# Tuning a minibinder against RlpA

The target is the probable endolytic peptidoglycan transglycosylase RlpA from a Gemmatimonadota bacterium, possibly a single domain of it.

Target sequence: MAEYRVNGVTYRVLDTSYGYEETGMASWYGEQFHGRPTSSMEPFDMNGVSAAHRSLPIPSWVRVTNLSNGRRLVVRVNDRGPFADTDRRIIDLSYGAAVLLGMVEEGVTQVRIEAVEPWQTRTSGC

Starting minibinder, 80 residues: SFSDLSKAEKEDPIRIIENQIRILRRDAYGLRHPEEADPEKLKKYGPDFDPNDPDQARDILDWLAIQIESLEELLEDYRQ

A model of the two together, with the target as the first chain:
């Protein structure tokens, strides 16, 4: 079982994203992190379409639905977090993802996230 | 609604979508030509992903095609 530590807290990584679903709060992060390495060592691109999650494998893809406006977007999980307000916040979006989901001004919104699997695209739509 | 957005309100989403399509098309090209691709740039599809395995490459190529098509439709909505 893969694990990692942040601020003395140990987090466990799921073995698979298959069937994962969660509802909770999303926020976004941007310019102050732009260009810094993500947990996957990929440089963070604030204008990209990506997200941070505490337990999903990297990479994973999730369909994010903004429950306040109904917008949906598939994002790639390439980083870890959020590590604050963890009982409510389940995902941090890149600025680009937040723009496309219509939640930049609000800052925080209720979302539903659902894992999607690239290797199964031939049998179902995205 | 997209039709209610001003021209200025559409600039940021359009650039974001165009950049994402460009990246996905670059990745698709690399999967079709793995001998020309930087293998480090394909690690984003997984630590166990083997771009030289034609079944794995095809699965990701099919996925990318779906994602690009969805983004092109969204881009069209922003452009009119």
């Amino acid at each position: 079982m893969a694990e990692y530590r942040v601020n003395g807290v140990t987090y466990r990584v799921l073995d698979t994203s298959y069937g994962y679903e969660e509802t909770g709060m999303a926020s976004w992060y941007g310019e102050q992190f732009h260009g810094r390495p993500t947990s996957s060592m990929e440089p963070f691109d604030m204008n990209g379409v990506s997200a941070a999650h505490r337990s999903l494998p990297i990479p994973s893809w999730v369909r994010v639905t903004n429950l306040s406006n109904g917008r949906r977007l598939v994002v790639r999980v390439n980083d870890r977090g959020p590590f604050a307000d963890t009982d409510r916040r389940i995902i941090d979006l890149s600025y680009g993802a937040a723009v496309l989901l219509g939640m930049v001004e609000e800052g925080v919104t209720q979302v539903r996230i659902e894992a999607v699997e690239p290797w199964q695209t031939r049998t179902s739509g995205c | 609604s997209f039709s209610d957005l001003s021209k200025a309100e559409k600039e940021d989403p359009i650039r974001i979508i165009e950049n994402q399509i460009r990246i996905l098309r670059r990745d698709a090209y690399g999967l079709r030509h793995p001998e020309e691709a930087d293998p480090e740039k394909l690690k984003k599809y997984g630590p166990d992903f083997d771009p030289n395995d034609p079944d794995q490459a095809r699965d990701i190529l099919d996925w990318l095609a779906i994602q690009i098509e969805s983004l092109e439709e969204l881009l069209e909505d922003y452009r009119q």

The site spans two neighbouring surfaces. Binder helix 1 lies against a target helix carrying Tyr95, Gly96, Val99 and Leu100. Binder helix 3 covers the target's strand residues Trp61 and Val74 and a loop containing Val116 and Pro118, while helix 2 reaches Trp61 and Arg76.

Each trial mutates the best design so far, called the baseline. All structures and changes in binding are computed, and none has been checked by measurement.

## Trial 1: W63Y

Once W63Y is introduced, the design is predicted to bind more tightly. On binder helix 3, Trp63 touches target Trp61, Val74, Val116, Pro118 and Thr121. The smaller tyrosine gives up Val74 and Thr121 and adds Glu117. The binder also shifts, bringing its Phe2, Gln20 and Lys44 against target Arg71, Gly48 and Glu42, respectively. The benefit may come from this reseating. W63Y enters the baseline.

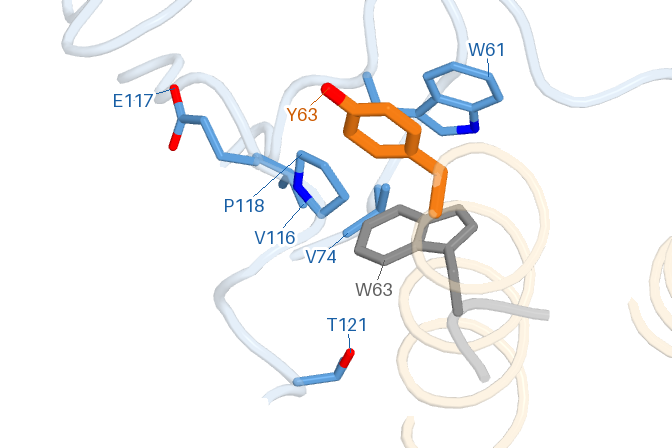
W63Y, with the old side chain gray, the new one orange, and target residues including Trp61, Val116 and Pro118 blue. Dashes in these pictures mark polar contacts in a single prediction; the text follows the consensus of the predictions, so the two can differ.

## Trial 2: F2S+D59G

The predicted affinity of F2S+D59G, set against the baseline, comes out even. Ser2, in the binder's opening loop, loses phenylalanine's contact with target Arg71, and Gly59 in helix 3 loses a salt bridge to target Arg122. Neither interaction appears essential. The baseline stands.

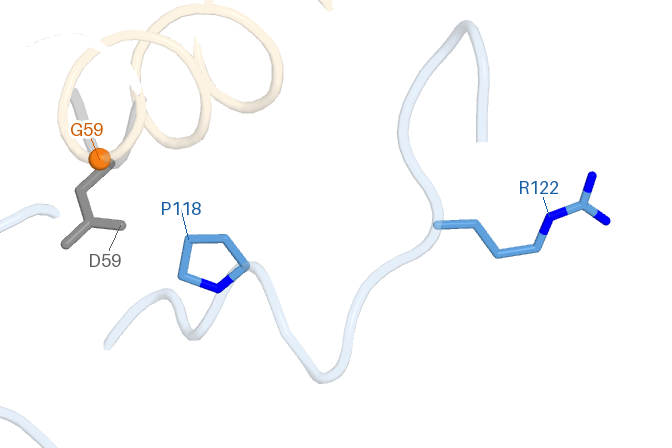
D59G beside target Pro118 and Arg122.

## Trial 3: I16V+R58P

With I16V+R58P, predicted binding goes down. In binder helix 1, Ile16 rests on target Gly96, Val99 and Leu100, whereas the shorter valine reaches only Leu100. Pro58 keeps little of arginine's contact with target Arg122 and may strain helix 3, since proline lacks a backbone hydrogen-bond donor. Either mutation could be responsible, and both are dropped.

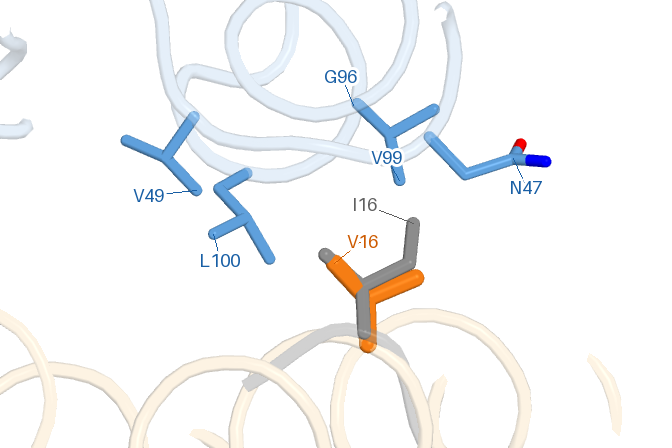
I16V facing target Gly96, Val99 and Leu100.

## Trial 4: K44E

Once K44E is introduced, modelled binding is neither tighter nor weaker. Lys44 in binder helix 2 touches target Glu42 and Arg76. Glutamate removes the like-charge pairing with Arg76 but creates another with Glu42, so one repulsion probably replaces the other. Lys44 stays.

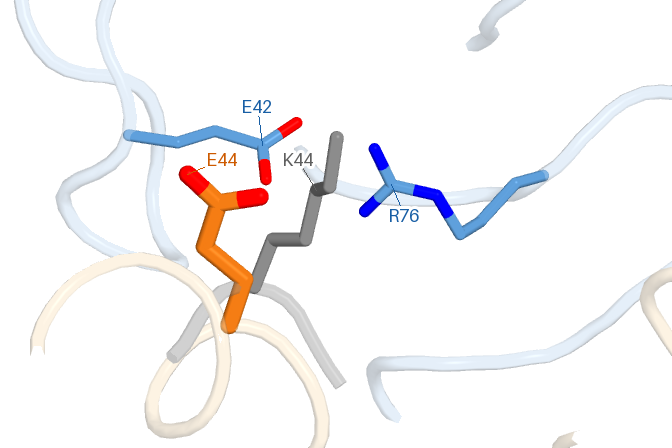
K44E with target Glu42 and Arg76.

## Trial 5: I66E

The computed affinity of I66E comes out far behind the baseline. Ile66 in binder helix 3 lies against target Val116 and Thr121. Glutamate finds no lasting partner, and the binder adopts a different pose. A likely reason is that a carboxylate is costly to shield from water beside hydrophobic Val116, especially with target Glu117 nearby. Ile66 is retained.

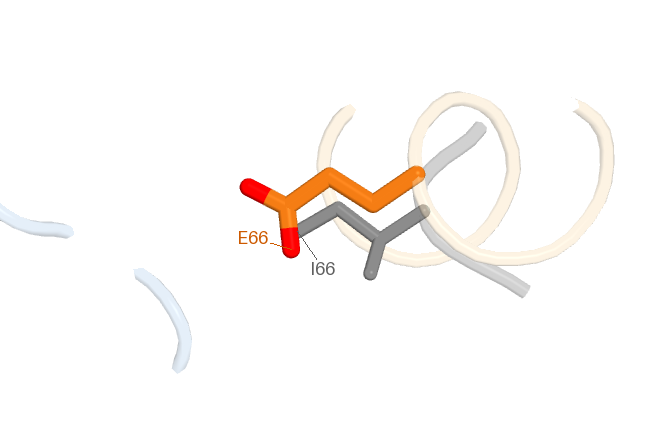
I66E, with the old binder laid onto the new pose and no target residue close enough to draw.

## Trial 6: Q67S

With Q67S, predicted binding stays put. Gln67 in binder helix 3 sits against target Trp61 and Val74, hydrogen bonding to the former and to the backbone of the latter. Serine only grazes them. Hydrogen bonds at an interface replace bonds to water, which may explain why their loss costs so little. The baseline is unchanged.

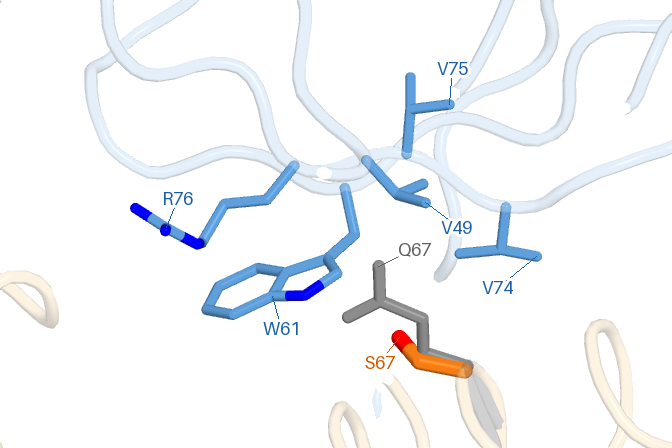
Q67S near target Trp61 and Val74.

## Trial 7: L74D

Introducing L74D leaves the design neither a tighter nor a weaker predicted binder. Leu74, late in binder helix 3, leans on target Leu73, while aspartate merely brushes Arg72 and Leu73. Binder Leu64 and Ile66 gain contacts with target Trp61 and Pro118, respectively, perhaps offsetting losses here and at target Arg71 and Gly48. Leu74 stays.

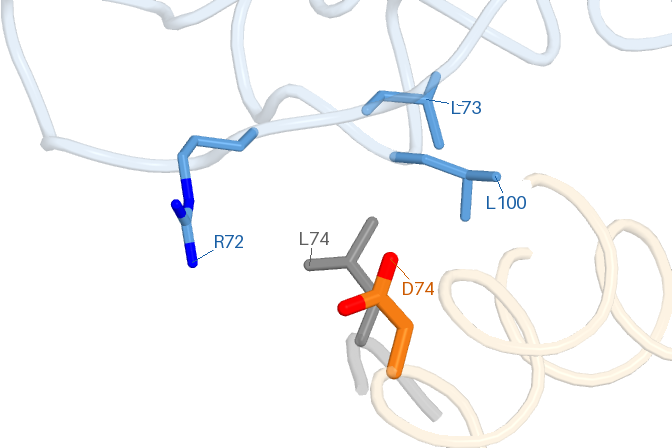
L74D alongside target Arg72, Leu73 and Leu100.

## Trial 8: Q67E

Set against the baseline, the expected affinity of Q67E comes out even. Glutamate has nearly the shape of binder Gln67 and keeps the contacts with target Trp61 and Val74, including the Trp61 hydrogen bond. The bond to the Val74 backbone disappears, and as with serine, it seems dispensable. Q67E is not carried forward.

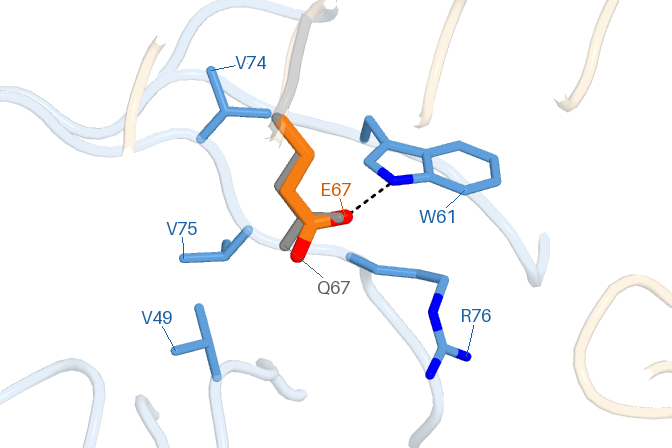
Q67E next to target Trp61 and Val74.

## Trial 9: D62Y+L64Y

For D62Y+L64Y, computed binding holds steady. In binder helix 3, Tyr62 trades a salt bridge with target Arg122 for a hydrogen bond to the Glu117 backbone and contact with Trp119. Binder Tyr64 settles against target Trp61, which leucine only skims. Meanwhile, helix 2 loses contacts with target Trp61 and Arg76, so gains and losses may cancel. Neither mutation is kept.

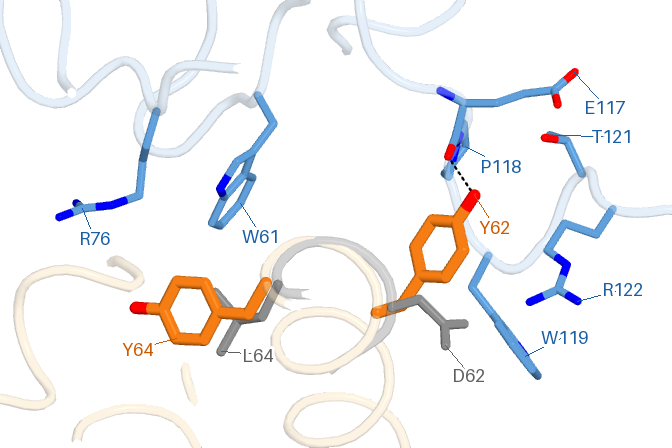
D62Y+L64Y among target Trp61, Glu117, Pro118, Trp119 and Arg122.

## Trial 10: R58S+I66T

Once R58S+I66T is introduced, the design is expected to bind about as tightly as before. Binder Ser58 removes a positive charge near target Arg122, but binder Asp59 also loses its salt bridge to that residue. Thr66 keeps contact with target Val116 and releases Thr121. Being uncharged and branched like isoleucine, threonine may be an adequate substitute. The baseline stands.

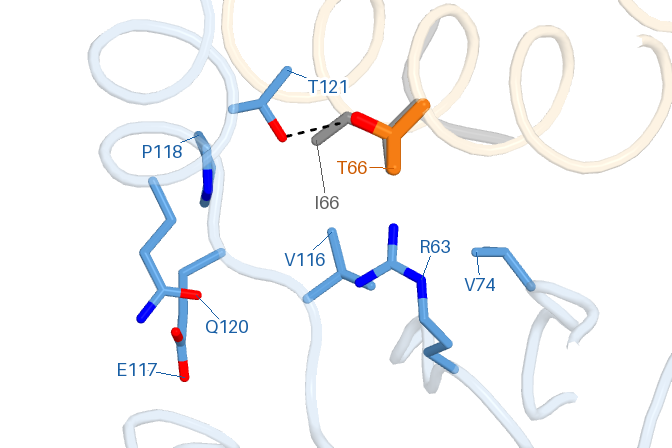
I66T near target Val116 and Thr121.

## Trial 11: Y63L+I66R

The modelled affinity of Y63L+I66R comes out level with the baseline. Binder Leu63 keeps all of tyrosine's partners. Binder Arg66 approaches the like charge of target Arg63, yet touches Val116 and Trp119 and hydrogen bonds to the Glu117 backbone. Its long hydrocarbon stem may cover Val116 in a way glutamate cannot. The mutations could also be masking each other's effects, and the pair is set aside.

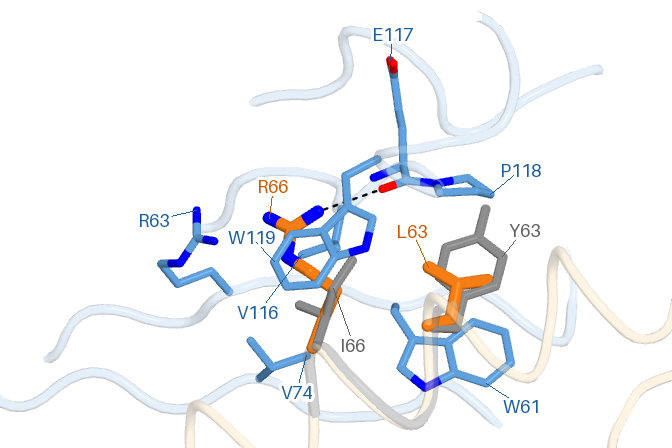
Y63L+I66R with target Trp61, Arg63, Val116, Glu117 and Trp119.

## Trial 12: Y63F

With Y63F, predicted binding falls. Binder Phe63 keeps target Trp61 and Pro118 but loses Val116 and Glu117. The pose shifts, undoing the contacts with target Arg71, Gly48 and Glu42 gained in trial 1. Only a hydroxyl is removed, yet leucine also lacks one and keeps tyrosine's partners, so how the side chain seats the helix probably matters more than the hydroxyl itself. Tyr63 stays.

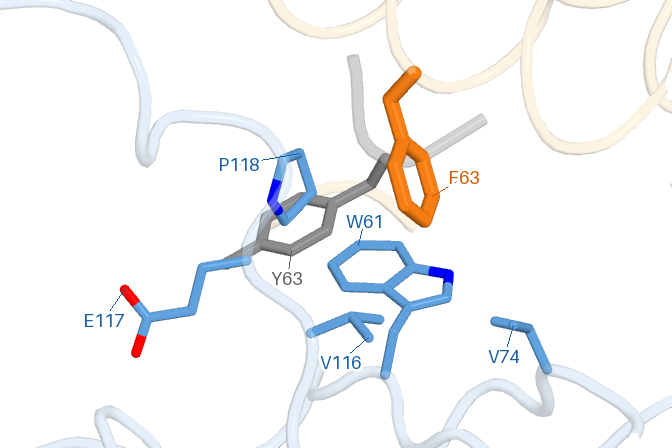
Y63F beside target Trp61, Val116, Glu117 and Pro118.

## Trial 13: F2I

Once F2I is in place, computed binding is neither stronger nor weaker. Isoleucine in the binder's opening loop touches target Arg71 as phenylalanine does, suggesting that an aromatic ring is unnecessary here. The baseline keeps Phe2.

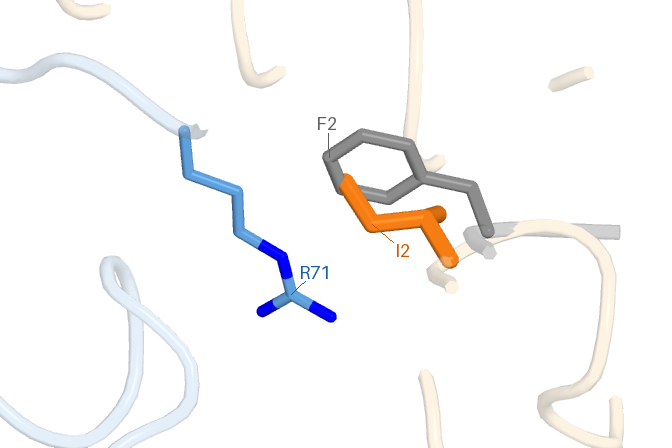
F2I against target Arg71.

## Trial 14: L74Y

The predicted affinity of L74Y comes out behind the baseline. Binder Tyr74 extends beyond target Leu73 to Arg71, Arg72 and Leu100, hydrogen bonding to the backbones of Arg72 and Leu100. Earlier in helix 3, contacts with target Arg122 and Glu117 vanish, but trial 2 loses these without penalty. The contacts therefore do not explain the decline. L74Y is dropped.

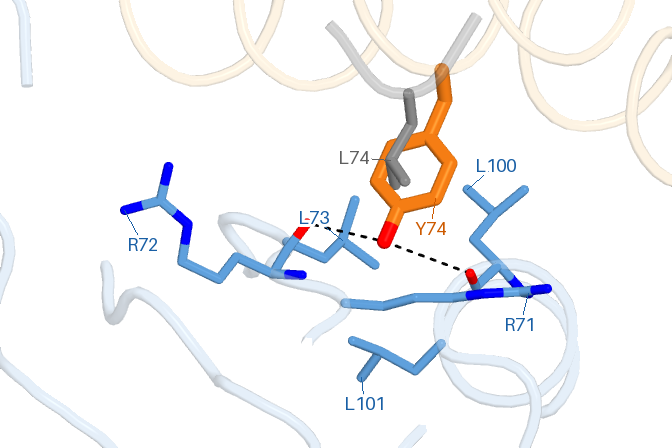
L74Y among target Arg71, Arg72, Leu73 and Leu100.

## Trial 15: L5I

With L5I, modelled binding stays put. Leu5 in the binder's opening loop grazes target Arg71, and isoleucine makes similarly faint contact with Glu31. Binder Glu11 gains target Tyr95, while binder Phe2 loses Arg71. Position 5 appears peripheral, and the baseline is unchanged.

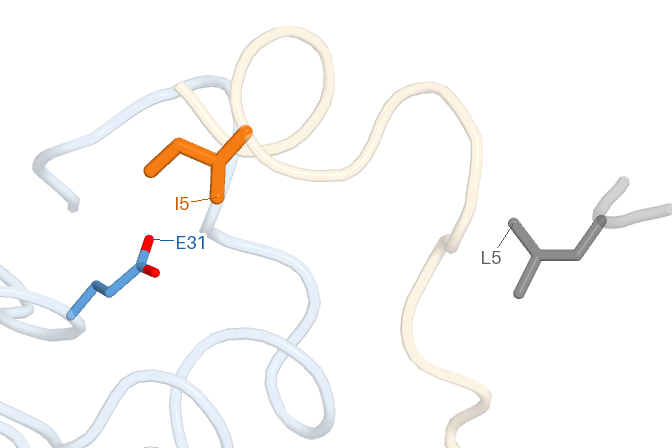
L5I near target Glu31, with the old binder laid onto the new pose.

## Trial 16: D12K+Y63L

Once D12K+Y63L is introduced, the design becomes a tighter predicted binder. In the baseline, Asp12 of helix 1 has no stable partner. Lysine hydrogen bonds to target Tyr95 and lies along Tyr95 and Val99, a surface suited to its hydrocarbon stem and polar tip. Binder Leu63 again keeps target Trp61, Val116, Glu117 and Pro118. Neither mutation is tested alone, so the credit belongs to the pair, and both are kept.

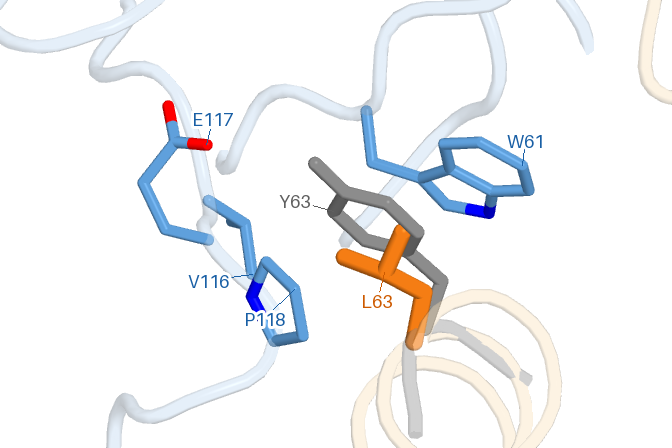
Y63L with target Trp61, Val116, Glu117 and Pro118.

## The best design

Trial 16 gives the best design overall. It differs from the start by D12K+W63L and is predicted to bind far better, with a confidently modelled interface.

Final sequence: SFSDLSKAEKEKPIRIIENQIRILRRDAYGLRHPEEADPEKLKKYGPDFDPNDPDQARDILDLLAIQIESLEELLEDYRQ

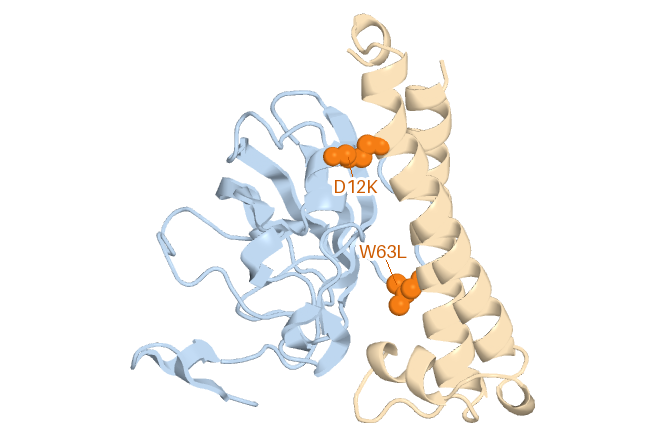
The whole final complex, with the target pale blue, the binder pale orange, and binder Lys12 and Leu63 as orange spheres.

## What this target wants

The predictions favor a binder that covers both hydrophobic surfaces. On helix 3, position 63 meets target Trp61 and the loop from Val116 to Pro118. Tyrosine fares better there than tryptophan or phenylalanine, and leucine paired with Lys12 fares best. Position 66 appears to need a side chain that stays against target Val116: isoleucine serves, and threonine and arginine are tolerated in the pairs tested.

On helix 1, the favored design sets Lys12 against target Tyr95 and Val99, with nonpolar Pro13, Ile16 and Ile17 covering Val99 and Leu100. Binder positions 2, 5, 44 and 67 accept the substitutions tried with little predicted effect.

The predictions argue most strongly against glutamate at binder position 66, and also against tyrosine at 74 and the combination of Val16 with Pro58. Extra contacts alone do not ensure tighter predicted binding, so judge each side chain by how the whole binder sits.